Target, a DUF1510 domain-containing protein from Listeria (possibly a single domain of it): MIPTEQKGDHINSYEMDSQDWSEKVAAFSEATGIDKGDMTVWYVGRGENPATQSVGTISTKEDPDKAYRIYITWKDGSGWQPTKVEELKSNDKKN

Starting binder, a 113-residue nanobody (VHH): DVQLQASGGGSVQAGGSLRLSCVASQNISSLFNIGWYRQVPGSQRERVALITVVKIKYAGSVEGRFTISRDNAKNSIYLQMNNLKPEDSAVYYCRALTGGVYWGQGTQVTVSS

Co-folded model of the target and the binder:
């Protein structure tokens, strides 16, 4: 788990330049073993609890058809924590 | 919750080998980030070897000497440690990531010069 550097009340942000976005991507990297430099992020969106949960779809850059879905949950003091990883049969976010 | 029990530590001479085992309380095939960390007193735990859905990752200092593996039928992961060096002396912990972070109890490895 990559600890958070965020302070204060957490706001779940999908802005790609935000610290929250960067910490989500770091959580996807830890959960799957795909390094950030080798990763394509196809989708990041809300989970079942939109304030604290997000879902990403990612692949390696070398194999965009082999995608993974990562479910992450925000935990105060600990940051984004991966809770589930699915290997997809196809990349439903490609194109 | 996942319970993890690590074992297999001990004392060996430099150049020797040890095999660590970690047994999980539930089906290990559902764990998507599992592996071994180690800690010397006064330092943070450092990642040693990790099995992820994409690849196996090793710390540079152990690559080529340590091998991590899993046996889903026994709900176990292993760390085969060859060509041990005094700097490998540490408490070794297994760790799993699935809906939370879960740590095993440590097992001491001591390598004498």
């Amino acid at each position: 788990m990559i600890p958070t550097e965020q302070k204060g009340d957490h706001i779940n942000s999908y802005e790609m330049d935000s610290q929250d976005w960067s910490e989500k991507v770091a959580a996807f990297s830890e959960a799957t073993g795909i390094d950030k430099g080798d990763m394509t992020v196809w989708y990041v969106g809300r989970g079942e609890n939109p304030a604290t949960q997000s879902v990403g779809t990612i692949s390696t850059k070398e194999d965009p058809d082999k995608a993974y879905r990562i479910y992450i949950t925000w935990k105060d003091g600990s940051g984004w924590q991966p809770t589930k990883v699915e290997e997809l049969k196809s990349n439903d976010k490609k194109n | 919750d996942v319970q993890l029990q690590a074992s297999g530590g001990g004392s060996v001479q430099a150049g020797g080998s040890l095999r660590l085992s970690c047994v999980a309380s539930q089906n290990i095939s559902s764990l998507f980030n599992i592996g071994w960390y180690r800690q010397v007193p006064g330092s943070q735990r450092e990642r040693v070897a990790l099995i992820t859905v994409v690849k196996i990752k090793y710390a540079g200092s152990v690559e080529g000497r340590f091998t991590i593996s899993r046996d889903n039928a026994k709900n176990s992961i292993y760390l085969q440690m060859n060509n041990l060096k005094p700097e490998d002396s540490a408490v070794y912990y297994c760790r799993a990531l699935t809906g939370g972070v879960y740590w095993g109890q440590g097992t001491q490895v001591t390598v004498s010069s």

The site comprises the target's helical residues Glu30, Ala31 and Thr32, strand residues Tyr68 and Gln81 to Val85, and loop residues Met1, Gly33, Ile34 and Asp35. Numbering is sequential along each chain and follows no antibody scheme. All structures and binding outcomes here are computed predictions, not assay results.

Mutations are always in the binder. Each variant is made from and compared with the parent, the best design so far, and is discarded unless stated otherwise. The first parent is the starting nanobody, which the model cannot place confidently on the target.

R95G with L97F, both in CDR3, makes binding less likely by the model. The mutations remove a positive charge and enlarge a hydrophobic side chain. Neither parent nor variant has a reliable pose, so contacts cannot explain the difference.

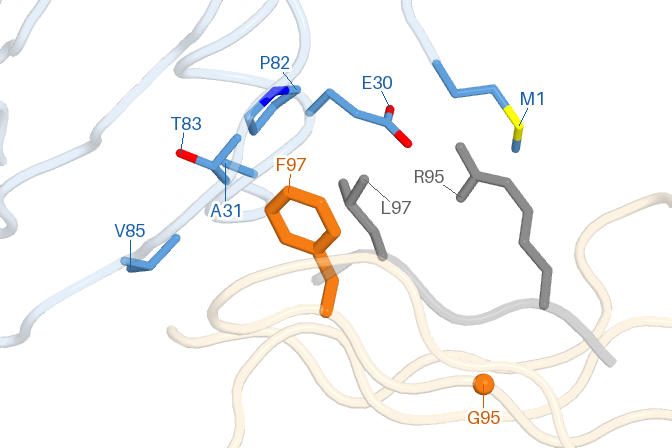
R95G and L97F near target Glu30, Ala31, Pro82 and Thr83, with old side chains in gray, new ones in orange and target residues in blue. Dashes in these pictures mark polar contacts in a single prediction; the text counts only contacts that most of the models share.

Combining F32E in CDR1 with R95W and G100W in CDR3 lowers the predicted likelihood of binding. An acid replaces an aromatic ring and CDR3 gains considerable bulk, but the placement remains too uncertain to interpret.

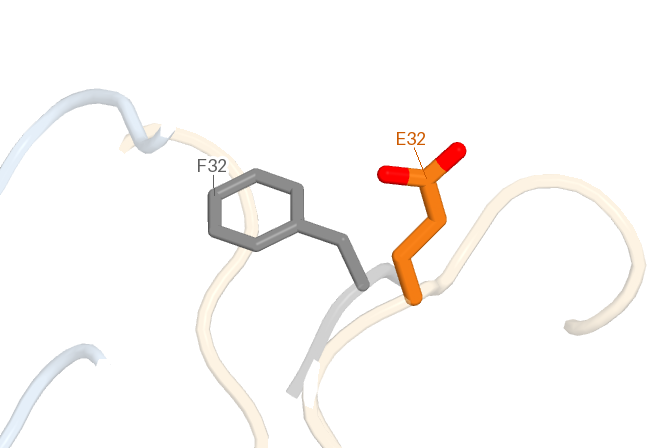
F32E, with the old binder laid onto the new pose and no target residue close enough to draw.

The variant carrying F32K, T98S and V101T is more likely to bind, by the model, and becomes the parent. A defined pose appears: binder Lys32 rests against target Val85, Ser98 grazes target Thr83, and Thr101 hydrogen-bonds to the backbone of target Pro82. Valine's side chain cannot make that bond, though the gain cannot be assigned to any one mutation.

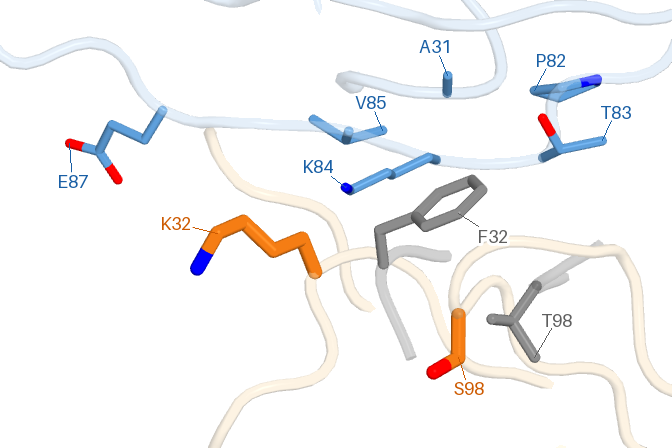
F32K and T98S with target Ala31, Pro82 to Val85, and Glu87.

L50F in CDR2, together with T101E, leaves the nanobody far less likely to bind in the model. In the parent, Leu50 lies against target Glu30 and Thr101 bonds to the Pro82 backbone; the variant has no dependable pose. The larger ring may crowd Glu30, but the two mutations are not separated.

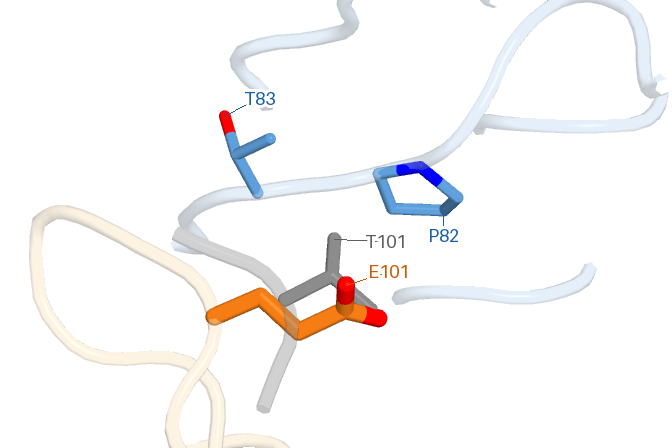
T101E with target Pro82 and Thr83.

With K32F and G99D, the model rates binding as more likely, and this variant is the new parent. Where lysine packed only against target Val85, the restored Phe32 covers Ala31 and Pro82 to Val85, a largely nonpolar patch that plausibly suits a ring. Asp99 gives up glycine's backbone hydrogen bond with target Thr83 and only brushes Gln81 and Thr83.

The pose also shifts. Binder Val53 reaches target Val85, Lys57 bonds to the Gly33 backbone, and Thr101 bonds to Gln81. In exchange, binder Asn33 loses its bond to the Ala31 backbone, and Tyr37 and Arg47 lose their polar links to target Glu30.

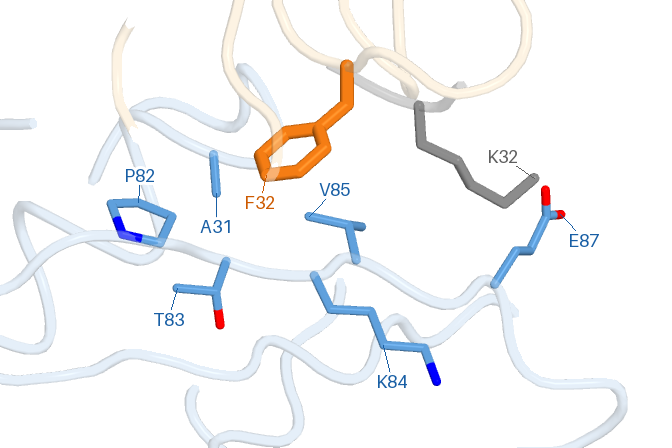
K32F with target Ala31, Pro82 to Val85, and Glu87.

V54L and K55Y in CDR2, joined by D99V, make predicted binding much less likely. Parental Val54 sits against target Gly33, Ile34 and Tyr68, while Lys55 and Asp99 make only marginal contact. No clear pose survives, perhaps because larger side chains do not fit at this turn of CDR2.

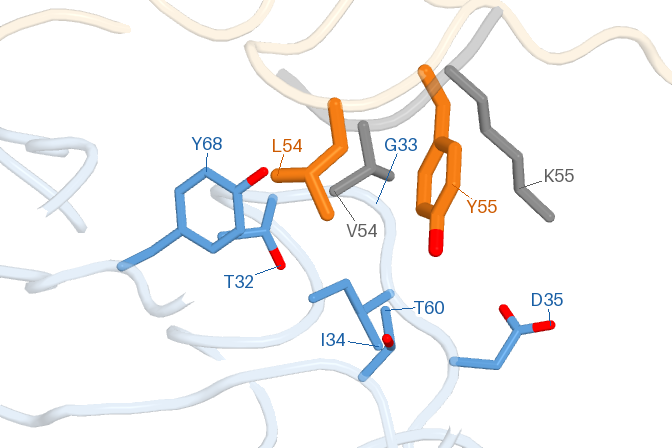
V54L and K55Y with target Thr32 to Asp35, Thr60 and Tyr68.

The model finds the F32I, T52W variant less likely to bind. Ile32 keeps most of the phenylalanine's contacts but misses target Val85. Thr52 bonded to the target's Thr32 backbone and packed against Gly33; Trp52 bonds to the Glu30 backbone instead and spreads over Ala31 to Gly33. Binder Asn33 and Arg95 lose their hydrogen bond and salt bridge with Glu30, suggesting that the added bulk displaces useful polar contacts.

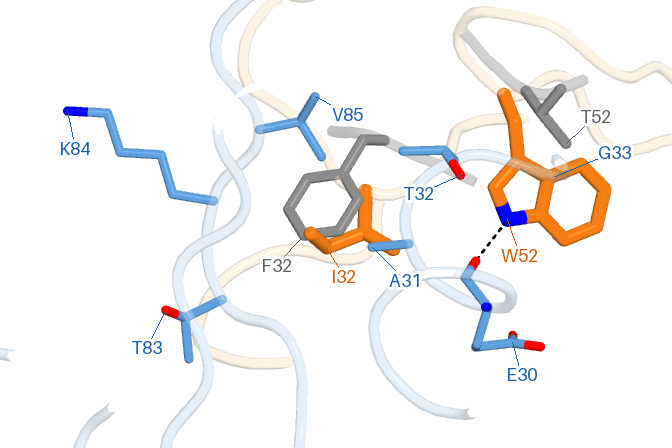
F32I and T52W with target Glu30 to Gly33 and Thr83 to Val85.

Predicted binding also becomes less likely with F32M and G100S. The pose moves, taking Met32 off the Ala31 and Pro82 patch to target Tyr68 and Val85 to Glu87. Ser100 skims Thr83 and Lys84, where glycine skimmed Gln81. Binder Arg47 and Lys55 gain salt bridges to Glu30 and Asp35, which apparently do not offset lost packing by Val53 and Val54 and the lost bond from Lys57 to Gly33.

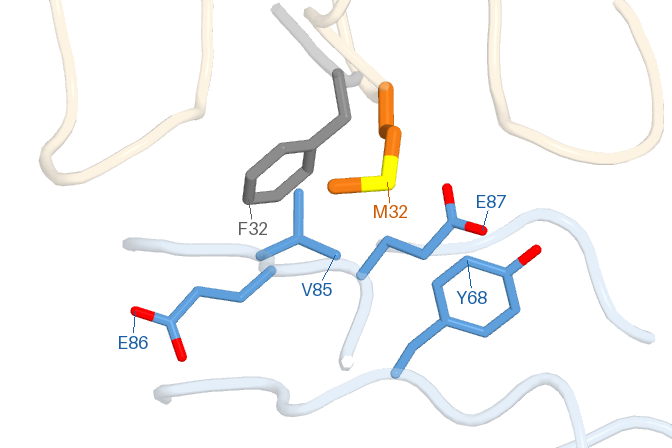
F32M with target Tyr68 and Val85 to Glu87, the old binder laid onto the new pose.

G100S paired with T101A reduces the modelled chance of binding. Thr101 hydrogen-bonded to target Gln81 and the Met1 backbone, whereas Ala101 hardly reaches Gln81 and Ser100 makes no lasting contact. Binder Phe32 also leaves target Ala31. Alanine seems to offer nothing in place of the lost bonds.

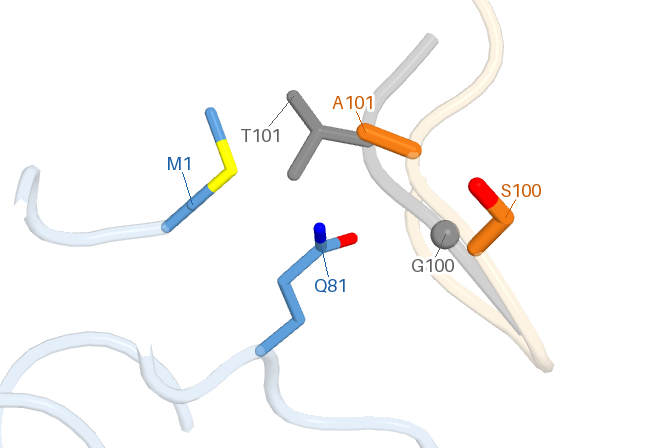
G100S and T101A with target Met1 and Gln81.

A variant with N33E and G100A is far less likely to bind, according to the model. Asn33 bonded to the backbone of target Glu30 and Gly100 lay lightly against Gln81, but the variant cannot be placed reliably. Glutamate cannot donate a hydrogen bond as the amide does, and it would bring negative charge to an acidic neighbor.

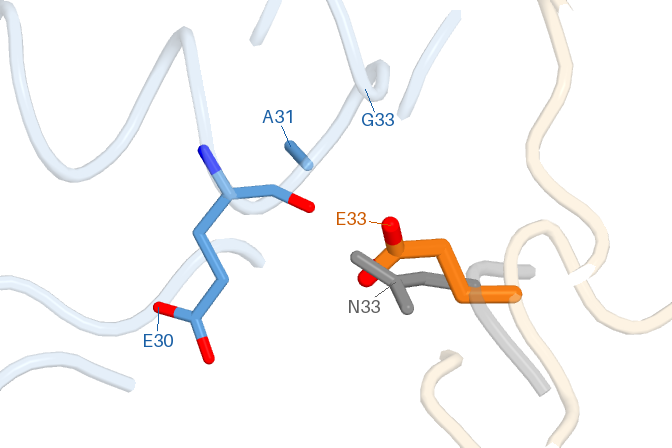
N33E with target Glu30, Ala31 and Gly33.

For T52L with T101L, the prediction is a lower likelihood of binding. Leu52 packs against target Thr32 and Gly33 without threonine's hydrogen bond, and Leu101 keeps no steady hold on Met1 or Gln81. Binder Val53 and Val54 gain backbone bonds to Thr32, but Phe32 loses Ala31, Pro82 and Thr83. Removing both hydroxyls may loosen the overall fit.

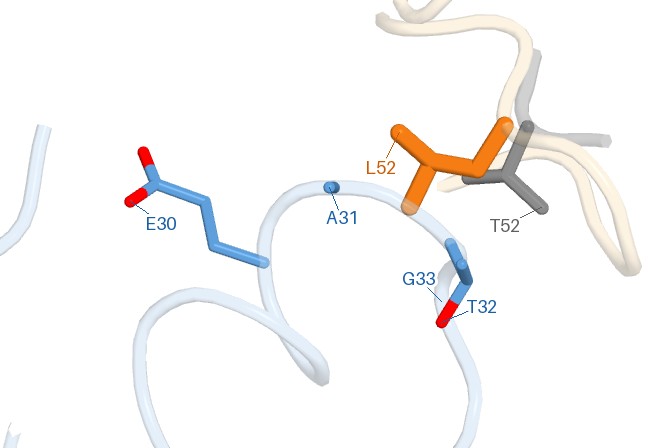
T52L with target Glu30 to Gly33.

K55T with T101E is far more likely to bind, by the model, and takes over as the parent. The compact Thr55 settles against target Gly33, which lysine scarcely touched. Binder Asn33 regains its bond to the Ala31 backbone, and Val54 moves from Gly33 to target Thr32, while Thr52 and Val53 shed some packing.

Glu101 trades threonine's hydrogen bonds for packing against target Met1 and lies near the like-charged Glu30, so its contacts do not readily explain so large a gain. The earlier loss with T101E may therefore reflect L50F or the different parent.

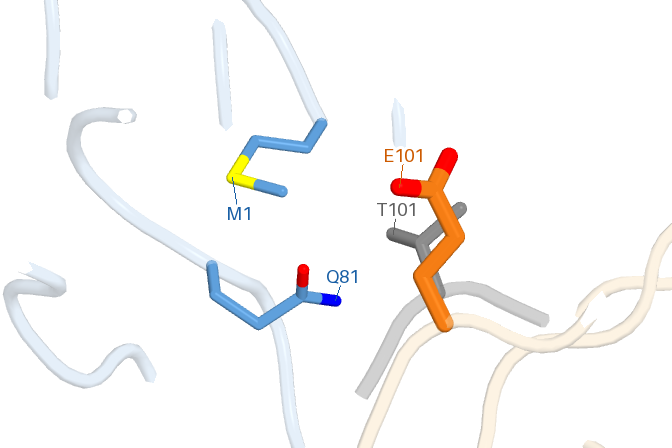
T101E with target Met1 and Gln81.

F32V and T52V together sharply cut the predicted likelihood of binding, and the pose becomes uncertain. Valine at 32 is probably too small to span target Ala31 and Pro82 to Val85. At 52 it keeps threonine's shape but lacks the hydroxyl, the likely partner of the target's Thr32 backbone.

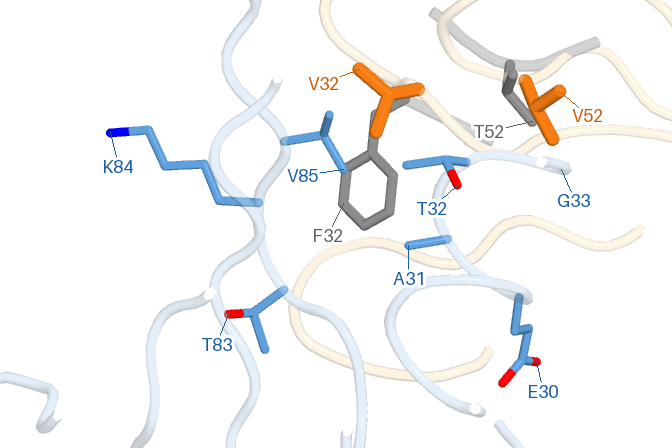
F32V and T52V with target Glu30 to Gly33 and Thr83 to Val85, the variant laid onto the earlier design's pose.

The model considers binding much less likely after R95V, S98Y and D99W. Valine cannot reproduce the salt bridge from Arg95 to target Glu30, and large aromatics replace residues that only skirted the target around Thr83. Either lost charge pairing or crowding could explain why no credible pose remains.

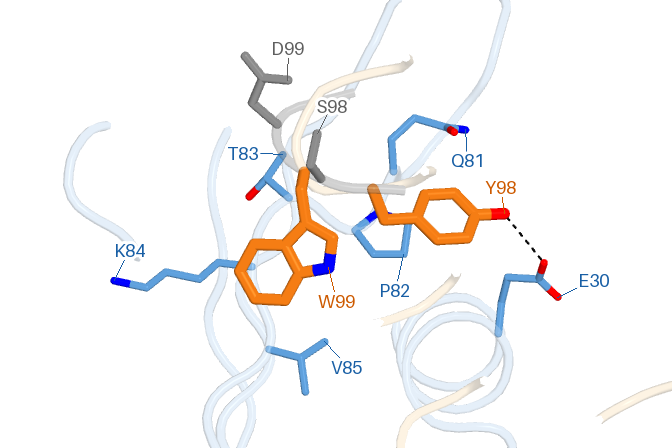
S98Y and D99W with target Glu30 and Gln81 to Val85.

S98L with D99T gives a variant the model rates less likely to bind. Both positions still touch target Thr83 only lightly, position 98 no longer reaches Lys84, and binder Phe32 loses Ala31. The leucine appears to add bulk without useful packing.

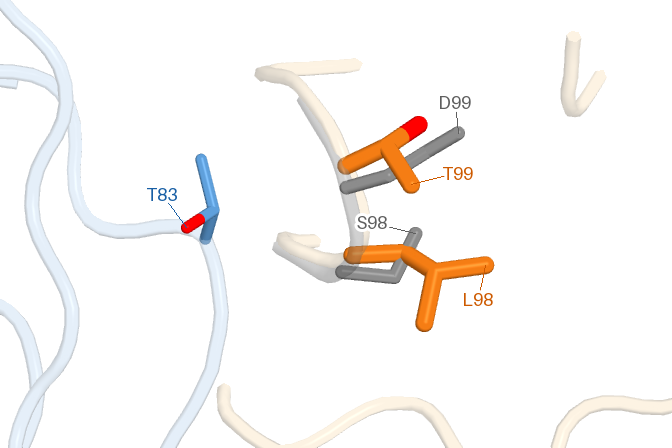
S98L and D99T with target Thr83.

Introducing S98T and E101V, both starting residues, makes binding less likely in the model. Thr98 has the same faint contacts as serine, while Val101 packs against target Gln81 instead of Met1. Removing the like charge near Glu30 brings no net benefit in this pairing, and the contacts do not clearly explain the decline.

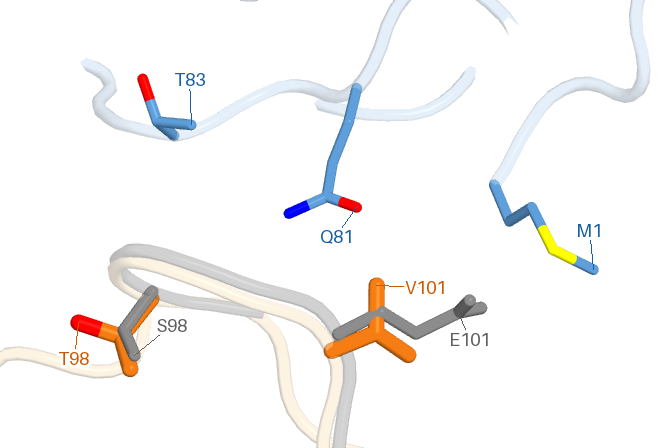
S98T and E101V with target Met1, Gln81 and Thr83.

With V54L and G100P, the computed chance of binding falls steeply, and no pose is well supported. Val54 nestled among target Thr32, Ile34 and Tyr68, where leucine may again be too long. Proline, replacing a glycine that just reached Gln81, could also distort CDR3.

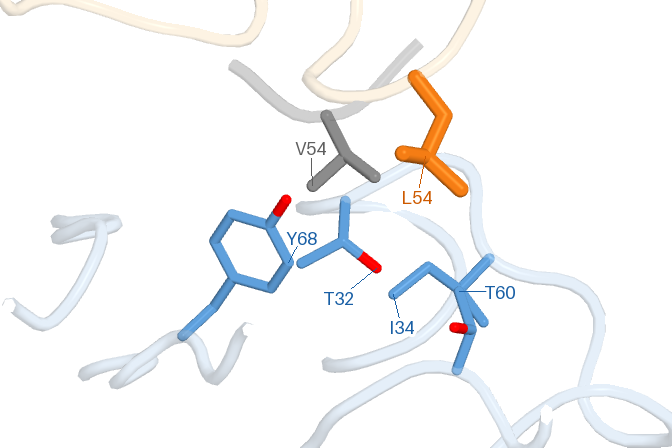
V54L with target Thr32, Ile34, Thr60 and Tyr68.

The charge reversals K57E and D99K yield a variant far less likely to bind, by the model. Lys57 bonded to the target's Gly33 backbone and formed a salt bridge with Asp35; Glu57 does neither, and binder Thr55 also loses Gly33. Lys99 remains peripheral, like the aspartate, grazing target Thr83 and now Lys75. The lost charge pairing at Asp35 is the likelier cause.

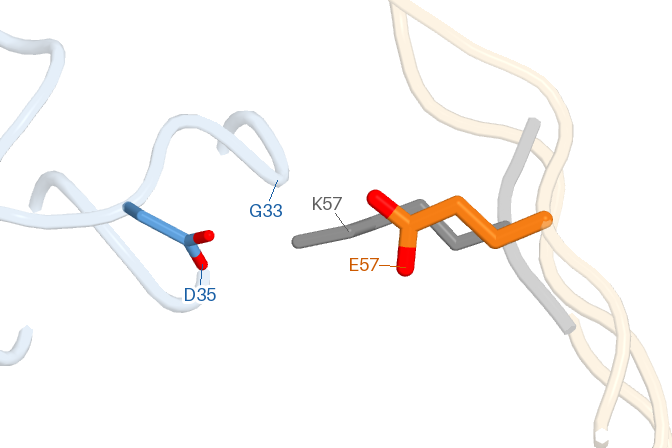
K57E with target Gly33 and Asp35.

The best design overall is the K55T, T101E variant, which differs from the start by K55T, T98S, G99D and V101E. It has a confidently modelled interface and is predicted to be far more likely to bind than the starting nanobody.

Final sequence: DVQLQASGGGSVQAGGSLRLSCVASQNISSLFNIGWYRQVPGSQRERVALITVVTIKYAGSVEGRFTISRDNAKNSIYLQMNNLKPEDSAVYYCRALSDGEYWGQGTQVTVSS

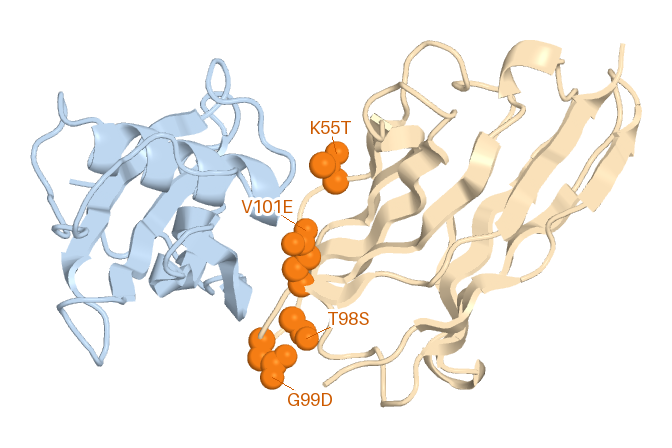
The final complex, with the target in pale blue, the binder in pale orange and side chains that differ from the start as orange spheres.

Because mutations always come in combination, preferences at single positions are inferences. The predictions favor nonpolar packing alongside hydrogen bonds to the target's exposed backbone from Glu30 to Gly33. Binder position 32 is best filled by phenylalanine, spanning target Ala31 and Pro82 to Val85. Compact valines at 53 and 54 cover target Val85, Tyr68, Ile34 and Thr32, and a small threonine at 55 rests on Gly33. The backbone bonds come from Asn33 (to target Glu30 and Ala31), Thr52 (to Thr32) and Lys57 (to Gly33). Positive charges at 95 and 57 pair with target Glu30 and Asp35.

In CDR3, the model favors keeping serine at 98, aspartate at 99 and glycine at 100, despite their light contacts, and glutamate at 101 against target Met1. It disfavors variants with acids at 33 or 57, aliphatic replacements for Phe32, leucine at 54, loss of Thr52 or Arg95, or bulky side chains at 98 to 100.